A minibinder against a GCN5 N-acetyltransferase from Bacteroidota

The surface covered by the binder was an exposed β-strand near the N-terminus of the target, a GCN5 N-acetyltransferase from Bacteroidota, together with a neighbouring helix and part of the adjoining sheet. The binder had 90 residues.

Target sequence: METKRELYYLLLYNEKIVGCGGINFSDDKTIGKISWDIFHPDYQGKSLGTKLLKHRIDKLNSIDSVQKITVRTSQVAYKFYEKQGFELFEIKKDFWADGFDMYNMKYKRH

Starting binder: LMLVEFEIENDDDDTITVTVTVIKDGKTYTGTAKMKKGSKVKINLDPKIGEFEVDWEDFLDKNGRLVLPNILFDKNGKKLLNVRIFTSFQ

Modelled complex:
């Protein structure tokens, strides 16, 4: 079985890239993974993260095989995802770097 | 604000299919092209949107693995992606 589908997103404002994000899938395509959320620091007051996340959740909800939506983040960013309907279910300490834990979260209303 | 979706599908050992979808002002524009490993391809969408030049190395690392960080911003906020948006009339 080949790696087949990867989805990447760019947000452009006045022809400038102001954010990005992606969707990765588990091998059996039952899990859609929110990934690569990066936003331009000068545009953080414009709800770019919220907009792109909602778009990707809507996309994943339209894919019949997807049963679960997850994101891996850190202790400094997890509240953003929590406000958007994700619930923490796993922590791995120092996973990203010393002092930066991995917070694994799932979308609750799936 | 304009949203660009890239869908990457492996076709065989040295080719992929890239689909670009642009959502702007509630309208959707889609273009598809096949490209060889290590190449560039231009994808035409609509005269009002123009074309996208997609470079294999913007999406893949040295081992041919898909990586999004090649489109990251540097510390000064300048884009690192080799994607161009320009208008051309046919």
């Amino acid at each position: 079985m080949e790696t087949k589908r990867e989805l990447y997103y760019l947000l452009l404002y006045n022809e400038k890239i102001v954010g990005c994000g992606g969707i990765n899938f588990s091998d059996d395509k039952t899990i859609g993974k929110i990934s690569w959320d990066i936003f331009h620091p000068d545009y953080q007051g414009k709800s770019l993260g919220t907009k792109l996340l909602k778009h990707r959740i809507d996309k994943l909800n339209s894919i019949d095989s997807v049963q679960k939506i997850t994101v891996r983040t850190s202790q400094v960013a997890y509240k953003f995802y929590e406000k958007q309907g994700f619930e923490l279910f796993e922590i791995k300490k120092d996973f990203w770097a010393d002092g930066f834990d991995m917070y694994n979260m799932k979308y609750k209303r799936h | 604000l304009m949203l660009v979706e890239f869908e990457i599908e492996n076709d065989d050992d040295d080719t992929i299919t890239v689909t670009v979808t642009v959502i702007k002002d509630g309208k959707t524009y889609t273009g598809t092209a096949k490209m060889k490993k290590g190449s560039k391809v231009k994808i035409n969408l609509d005269p009002k949107i123009g074309e996208f030049e997609v470079d294999w190395e913007d999406f893949l690392d040295k081992n041919g693995r898909l990586v999004l960080p090649n489109i990251l911003f540097d510390k000064n906020g300048k884009k690192l992606l080799n994607v161009r948006i320009f208008t051309s009339f046919q």

All structures and binding outcomes here came from computational prediction, and none was measured.

At the start, the binder's first strand paired with the target's, with backbone hydrogen bonds from binder M2, V4, F6 and I8 to target L12, L10, Y8 and E6, respectively. Between them, the side chains of binder L3, E5 and E7 met the target's other face. Each step mutated the best design so far, the working design, and was compared with it.

The first step, E5P+P69S, scored far below the starting design, and no reliable complex could be modelled. Binder E5 had lain against target L7 and Y9 and hydrogen-bonded to Y9, while binder P69 had touched target W36. Proline lacks an amide hydrogen and fits poorly within a strand, so it may have disrupted the pairing, although the serine could also have contributed.

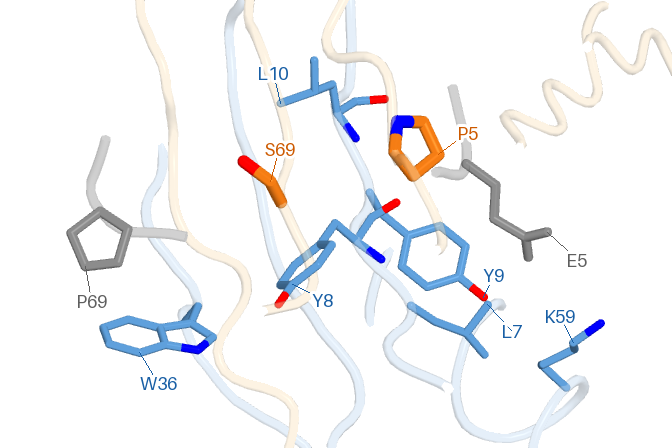
E5P+P69S laid onto the earlier pose near target L7, Y9 and W36, with old side chains gray, new ones orange and target residues blue. In every panel, a dashed line is a polar contact in that particular model; the description keeps to bonds found in a majority of the models.

E7D+N10D was predicted to bind better and became the working design. The shorter acid at binder position 7 kept the salt bridge to target R5 and the contact with L7. Binder N10 had only grazed target T3 and K4, whereas D10 rested against K4 and made a backbone hydrogen bond to it. That suggested a longer stretch of paired strand, though neither mutation was tested alone.

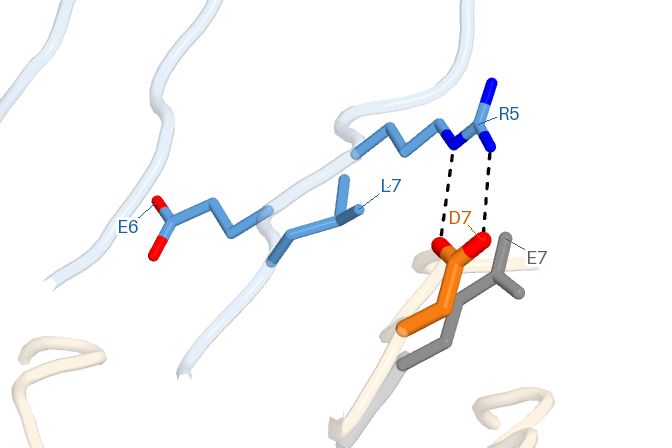
E7D beside target R5, E6 and L7.

With L3F+D10P, predicted affinity was lower. Binder L3 had nestled among target Y9, L11 and H55; the larger phenylalanine left Y9 and reached the helix residues K51 and L52. Proline at binder position 10 lost the backbone hydrogen bond to target K4. Either the altered fit or the shortened pairing could have been responsible.

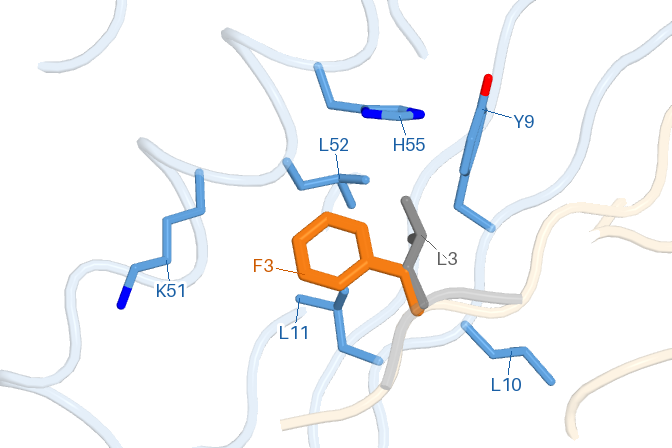
L3F among target Y9, L11, K51, L52 and H55.

L66E+R84Q left predicted binding about the same, so the working design stayed. Binder L66 had touched target E6, and the glutamate, now of like charge, found no lasting partner. Binder position 84 went from brushing target I38 and P41 to brushing P41 alone. Neither side chain seemed to supply much.

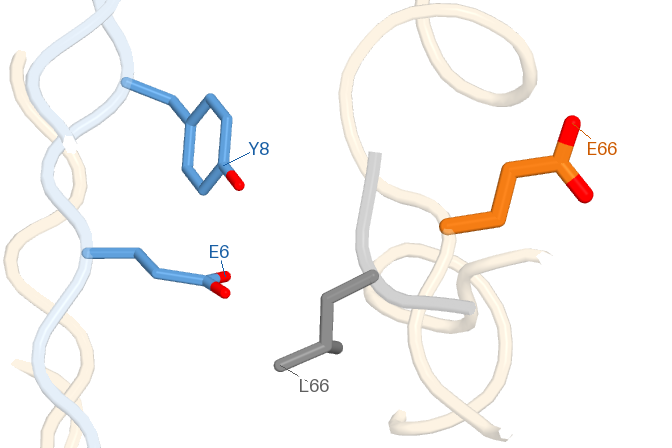
L66E near target E6 and Y8.

Next came M2I+F89L, which scored level with the working design and was not kept. Isoleucine at binder position 2 preserved both the backbone bond and the side-chain contact with target L12. Binder F89 had hydrogen-bonded through its backbone to target R72 and lain against T73, W96 and F100, but leucine only skimmed R72 and W96. The lack of a penalty suggested that this aromatic patch was not essential.

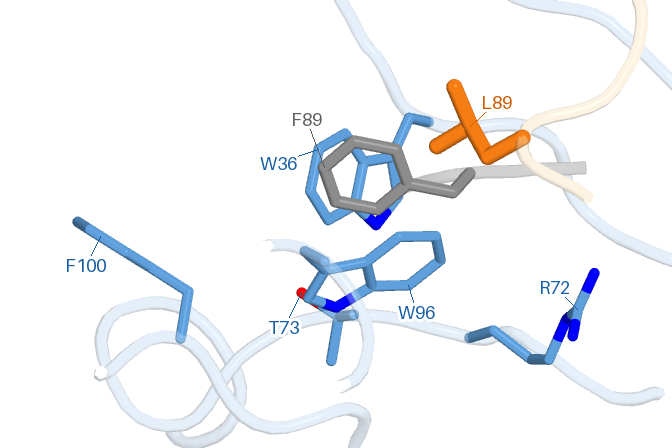
F89L near target R72, T73, W96 and F100.

L1N+E5S was predicted to destabilize the complex severely, leaving no trustworthy pose. Binder L1 had covered target L11 and L48, a greasy spot poorly suited to asparagine. Serine at binder position 5 was probably too short to replace glutamate against target L7 and Y9. The two effects could not be separated.

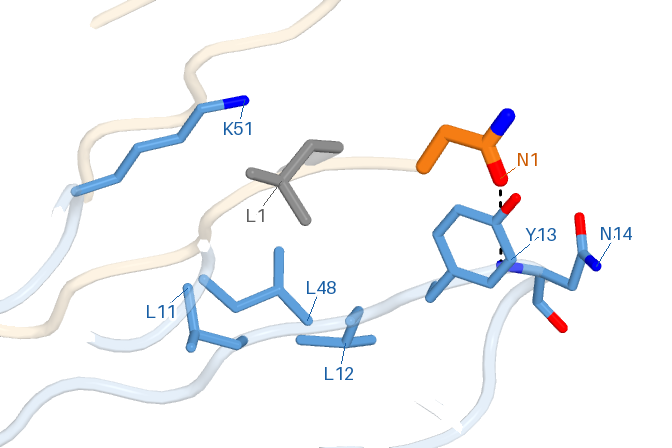
L1N near target L11, Y13, L48 and K51.

For M2D+I71V, predicted affinity hardly moved, and the working design stood. Even aspartate at binder position 2 held the backbone bond and contact with target L12, which implied that the main chain mattered most there. Binder I71 had scarcely reached target L10, so little was given up when the smaller valine fell out of contact.

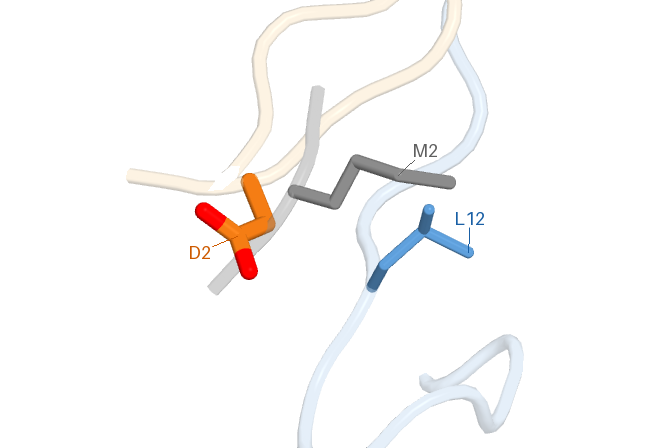
M2D beside target L12.

L1I+R84L also made no appreciable difference to predicted binding and was set aside. Binder residue 1 traded target L11 and L48 for Y13, still a largely hydrophobic contact. Leucine at binder position 84 settled against target I38, which arginine had only grazed, with no evident net benefit.

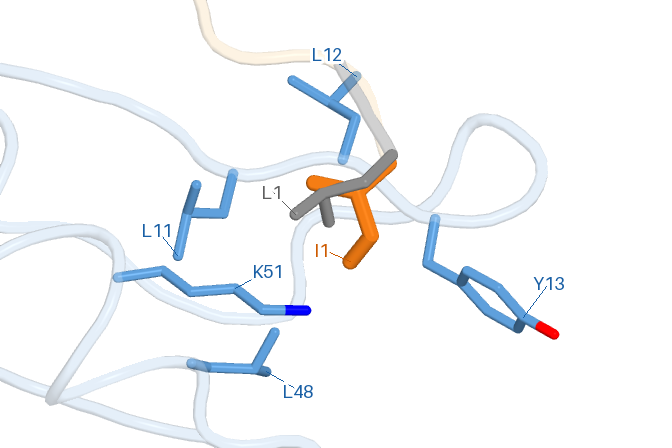
L1I near target L11, Y13 and L48.

M2F+L3E was predicted to bind far worse, with no dependable model of the complex. Binder M2 had paired with target L12, and binder L3 had filled the space between target Y9, L11 and H55. Burying a charge in that mostly hydrophobic site was a likely cost, although phenylalanine at position 2 might have been too bulky as well.

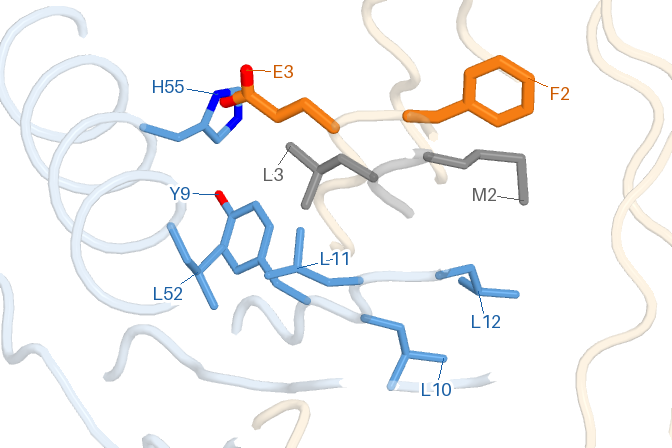
M2F+L3E laid onto the earlier pose near target Y9, L11, L12 and H55.

D7E+L68Y scored below the working design. Restoring glutamate at binder position 7 preserved the salt bridge to target R5, but binder D10 lost its side-chain contact with target K4. Binder L68 had fitted against target Y8, C20, G21 and W36, whereas tyrosine retained only Y8 and W36. The ring may have suited that shallow site less well, or the longer acid may have unsettled the strand's end.

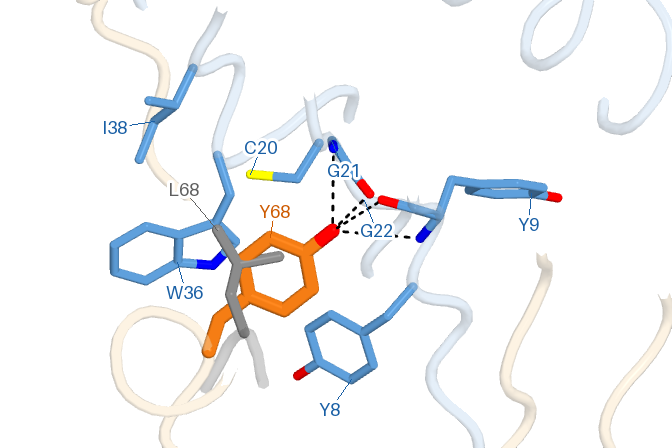
L68Y near target Y8, C20, G21 and W36.

After L81Q+F86M, predicted affinity was essentially unchanged, and neither mutation was retained. Glutamine at binder position 81 gave up leucine's contact with target H40. The flexible methionine at binder position 86 kept target I38 and added W36, so a small loss and a small gain may have cancelled.

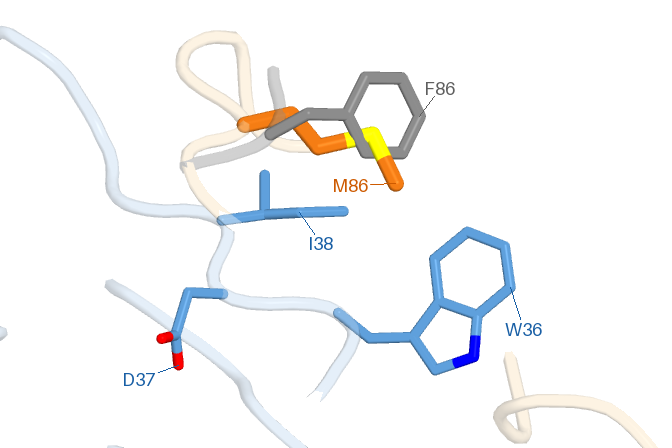
F86M beside target W36, D37 and I38.

R84Y+T87S scored on a par with the working design, which was left in place. Tyrosine at binder position 84 went well beyond arginine's glancing contacts, lying against target I38, F39 and H40 and hydrogen-bonding to the backbone of I17. Serine at binder position 87 kept its backbone bonds to target D37, T73 and Y81 but lost the side-chain bond to Y81. The added contacts brought no net advantage.

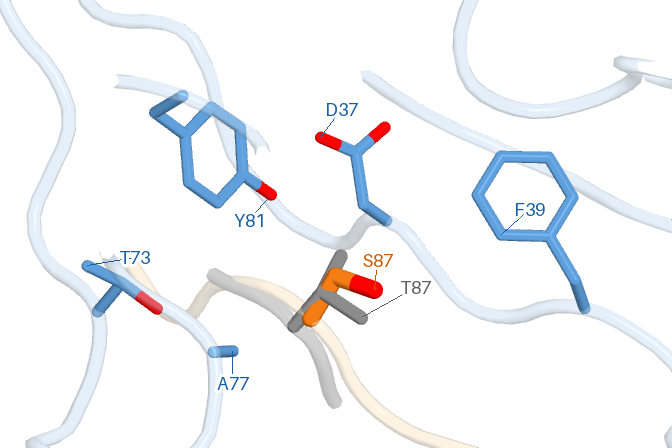
T87S near target D37, T73 and Y81.

M2I+V83Q was predicted neither to stabilize nor to destabilize the complex and was passed over. Binder I2 again paired with target L12. Glutamine at binder position 83 abandoned valine's hydrophobic contacts with target I38 and F39, and binder F86 also left I38. The region around target I38 appeared dispensable.

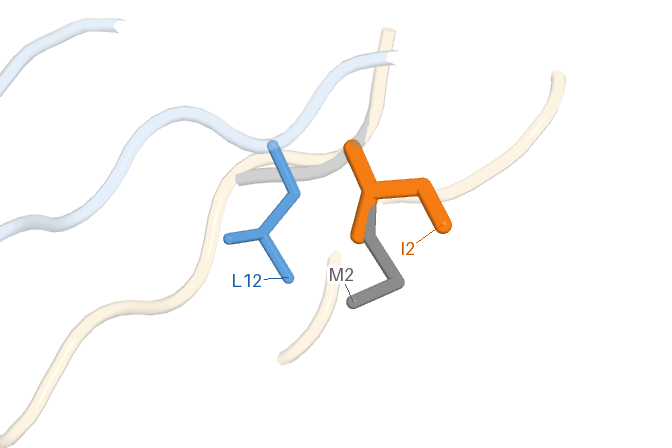
M2I beside target L12.

V18I+P69H was predicted to stabilize the complex and was carried forward. Neither binder position touched the target steadily, before or after, but the pose shifted. Salt bridges appeared from binder D7 to target K59 and from binder K78 to target E15, and binder L81 moved onto target L10, while binder L68 left target Y8. The effect was presumably indirect, and the contacts did not reveal how either mutation caused it.

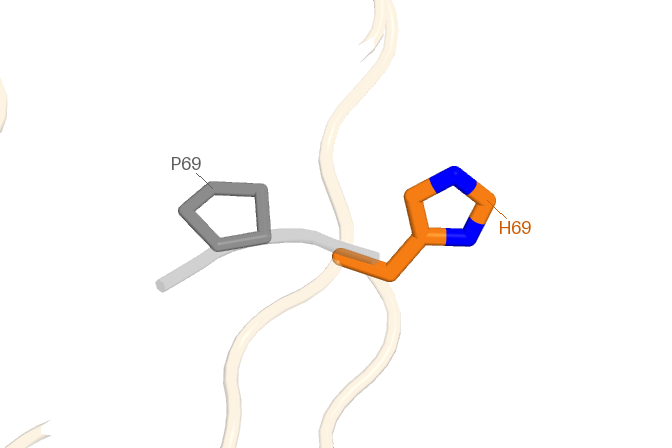
P69H with the old binder laid onto the new pose, where no target residue is close enough to be drawn.

M2F+L3N scored far below the new working design and yielded no credible pose. The original residues had still been holding target L12 and the Y9, L11 and H55 site. Asparagine is uncharged, so polarity alone might have been enough to spoil the fit at binder position 3. However, M2F had accompanied both polar replacements and remained an equally possible cause.

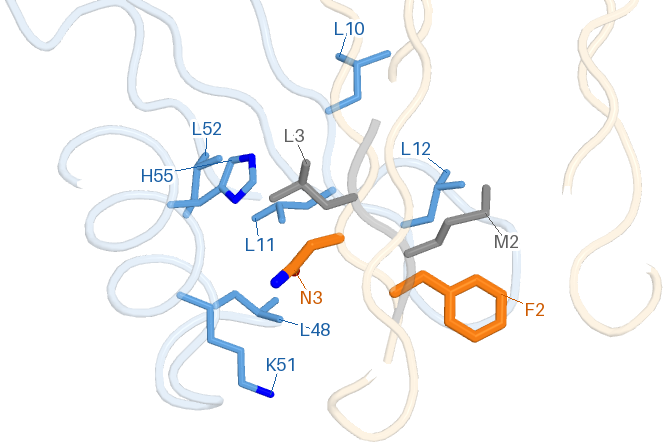
M2F+L3N near target L11, L12, L52 and H55.

Predicted affinity was higher with L1M+N70P, which became the working design. Binder L1 had by now been resting on target L48 and K51; methionine kept L48 and reached Y13 instead of K51, plausibly a better match for a long hydrophobic side chain. Binder position 70 had no steady target contact in either form, but proline might have helped by stiffening the backbone.

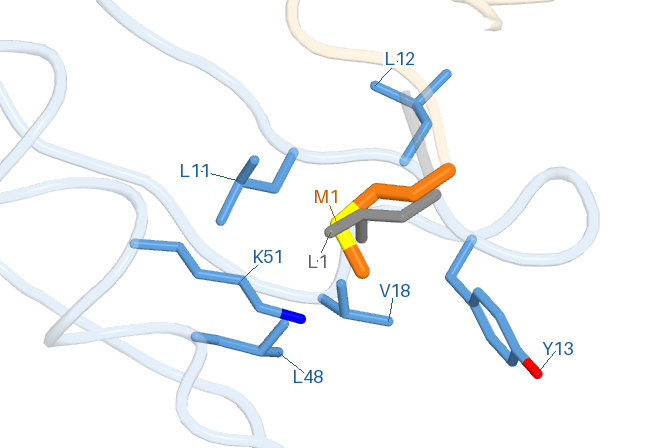
L1M near target Y13, L48 and K51.

K78Y+F89Y was predicted to bind worse, and the pose moved. Tyrosine at binder position 78 could not replace lysine's salt bridge to target E15. Binder F89, which had come to lie along target K4, R5 and E6, lost those contacts as tyrosine. Binder L81 also left target L12 and I17, so the mutated residues may have helped hold this side of the binder in place.

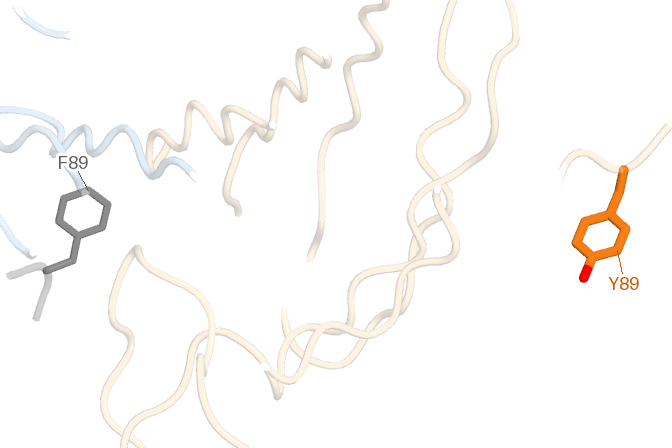
F89Y with the old binder laid onto the new pose, where no target residue is close enough to be drawn.

E5D+T87Y had a far lower predicted affinity, and no convincing complex emerged. Binder E5 had been lying across target L7 and Y9, hydrogen-bonding to Y9 and forming a salt bridge with K59. Aspartate kept the charge but probably lacked the reach. Tyrosine at binder position 87 might also have crowded target Y8, which threonine had touched.

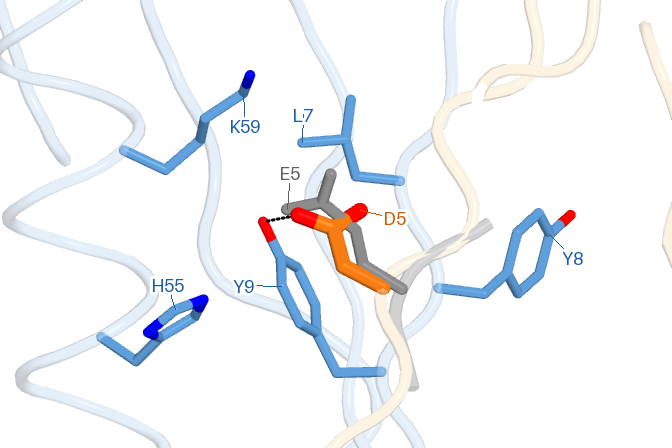
E5D near target L7, Y9 and K59.

The best design overall thus carried L1M+E7D+N10D+V18I+P69H+N70P. It was predicted to bind far better than the start, and its interface was modelled with confidence.

Final binder: MMLVEFDIEDDDDDTITITVTVIKDGKTYTGTAKMKKGSKVKINLDPKIGEFEVDWEDFLDKNGRLVLHPILFDKNGKKLLNVRIFTSFQ

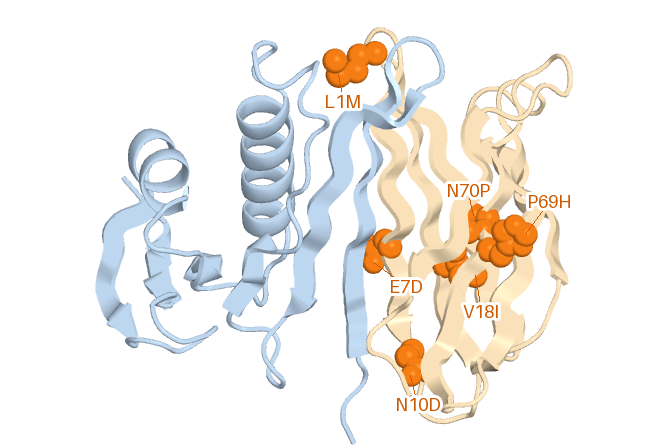
The final complex, with the target pale blue, the binder pale orange and side chains that differ from the start as orange spheres.

Taken together, the predictions favored a binder strand paired with the target from K4 to L12, uninterrupted by proline. They favored methionine at binder position 1 against target Y13 and L48, leucine at 3 among target Y9, L11 and H55, and a full-length glutamate at 5 reaching target Y9 and K59. Aspartates at binder positions 7 and 10 suited target R5 and K4, while position 2 accepted methionine, isoleucine or aspartate.

In the final pose, binder F6, I8, L81, V83, I85 and T87 covered the strand's opposite face around target Y8, L10 and L12. The predictions favored keeping binder K78 opposite target E15 and binder F89 along target K4 to E6, and saw little value in extra contacts near target I38. Since mutations came in pairs, individual blame remained uncertain, but the clearest changes to avoid were shortening or replacing binder E5, and putting a polar residue at position 3 alongside a bulky one at position 2.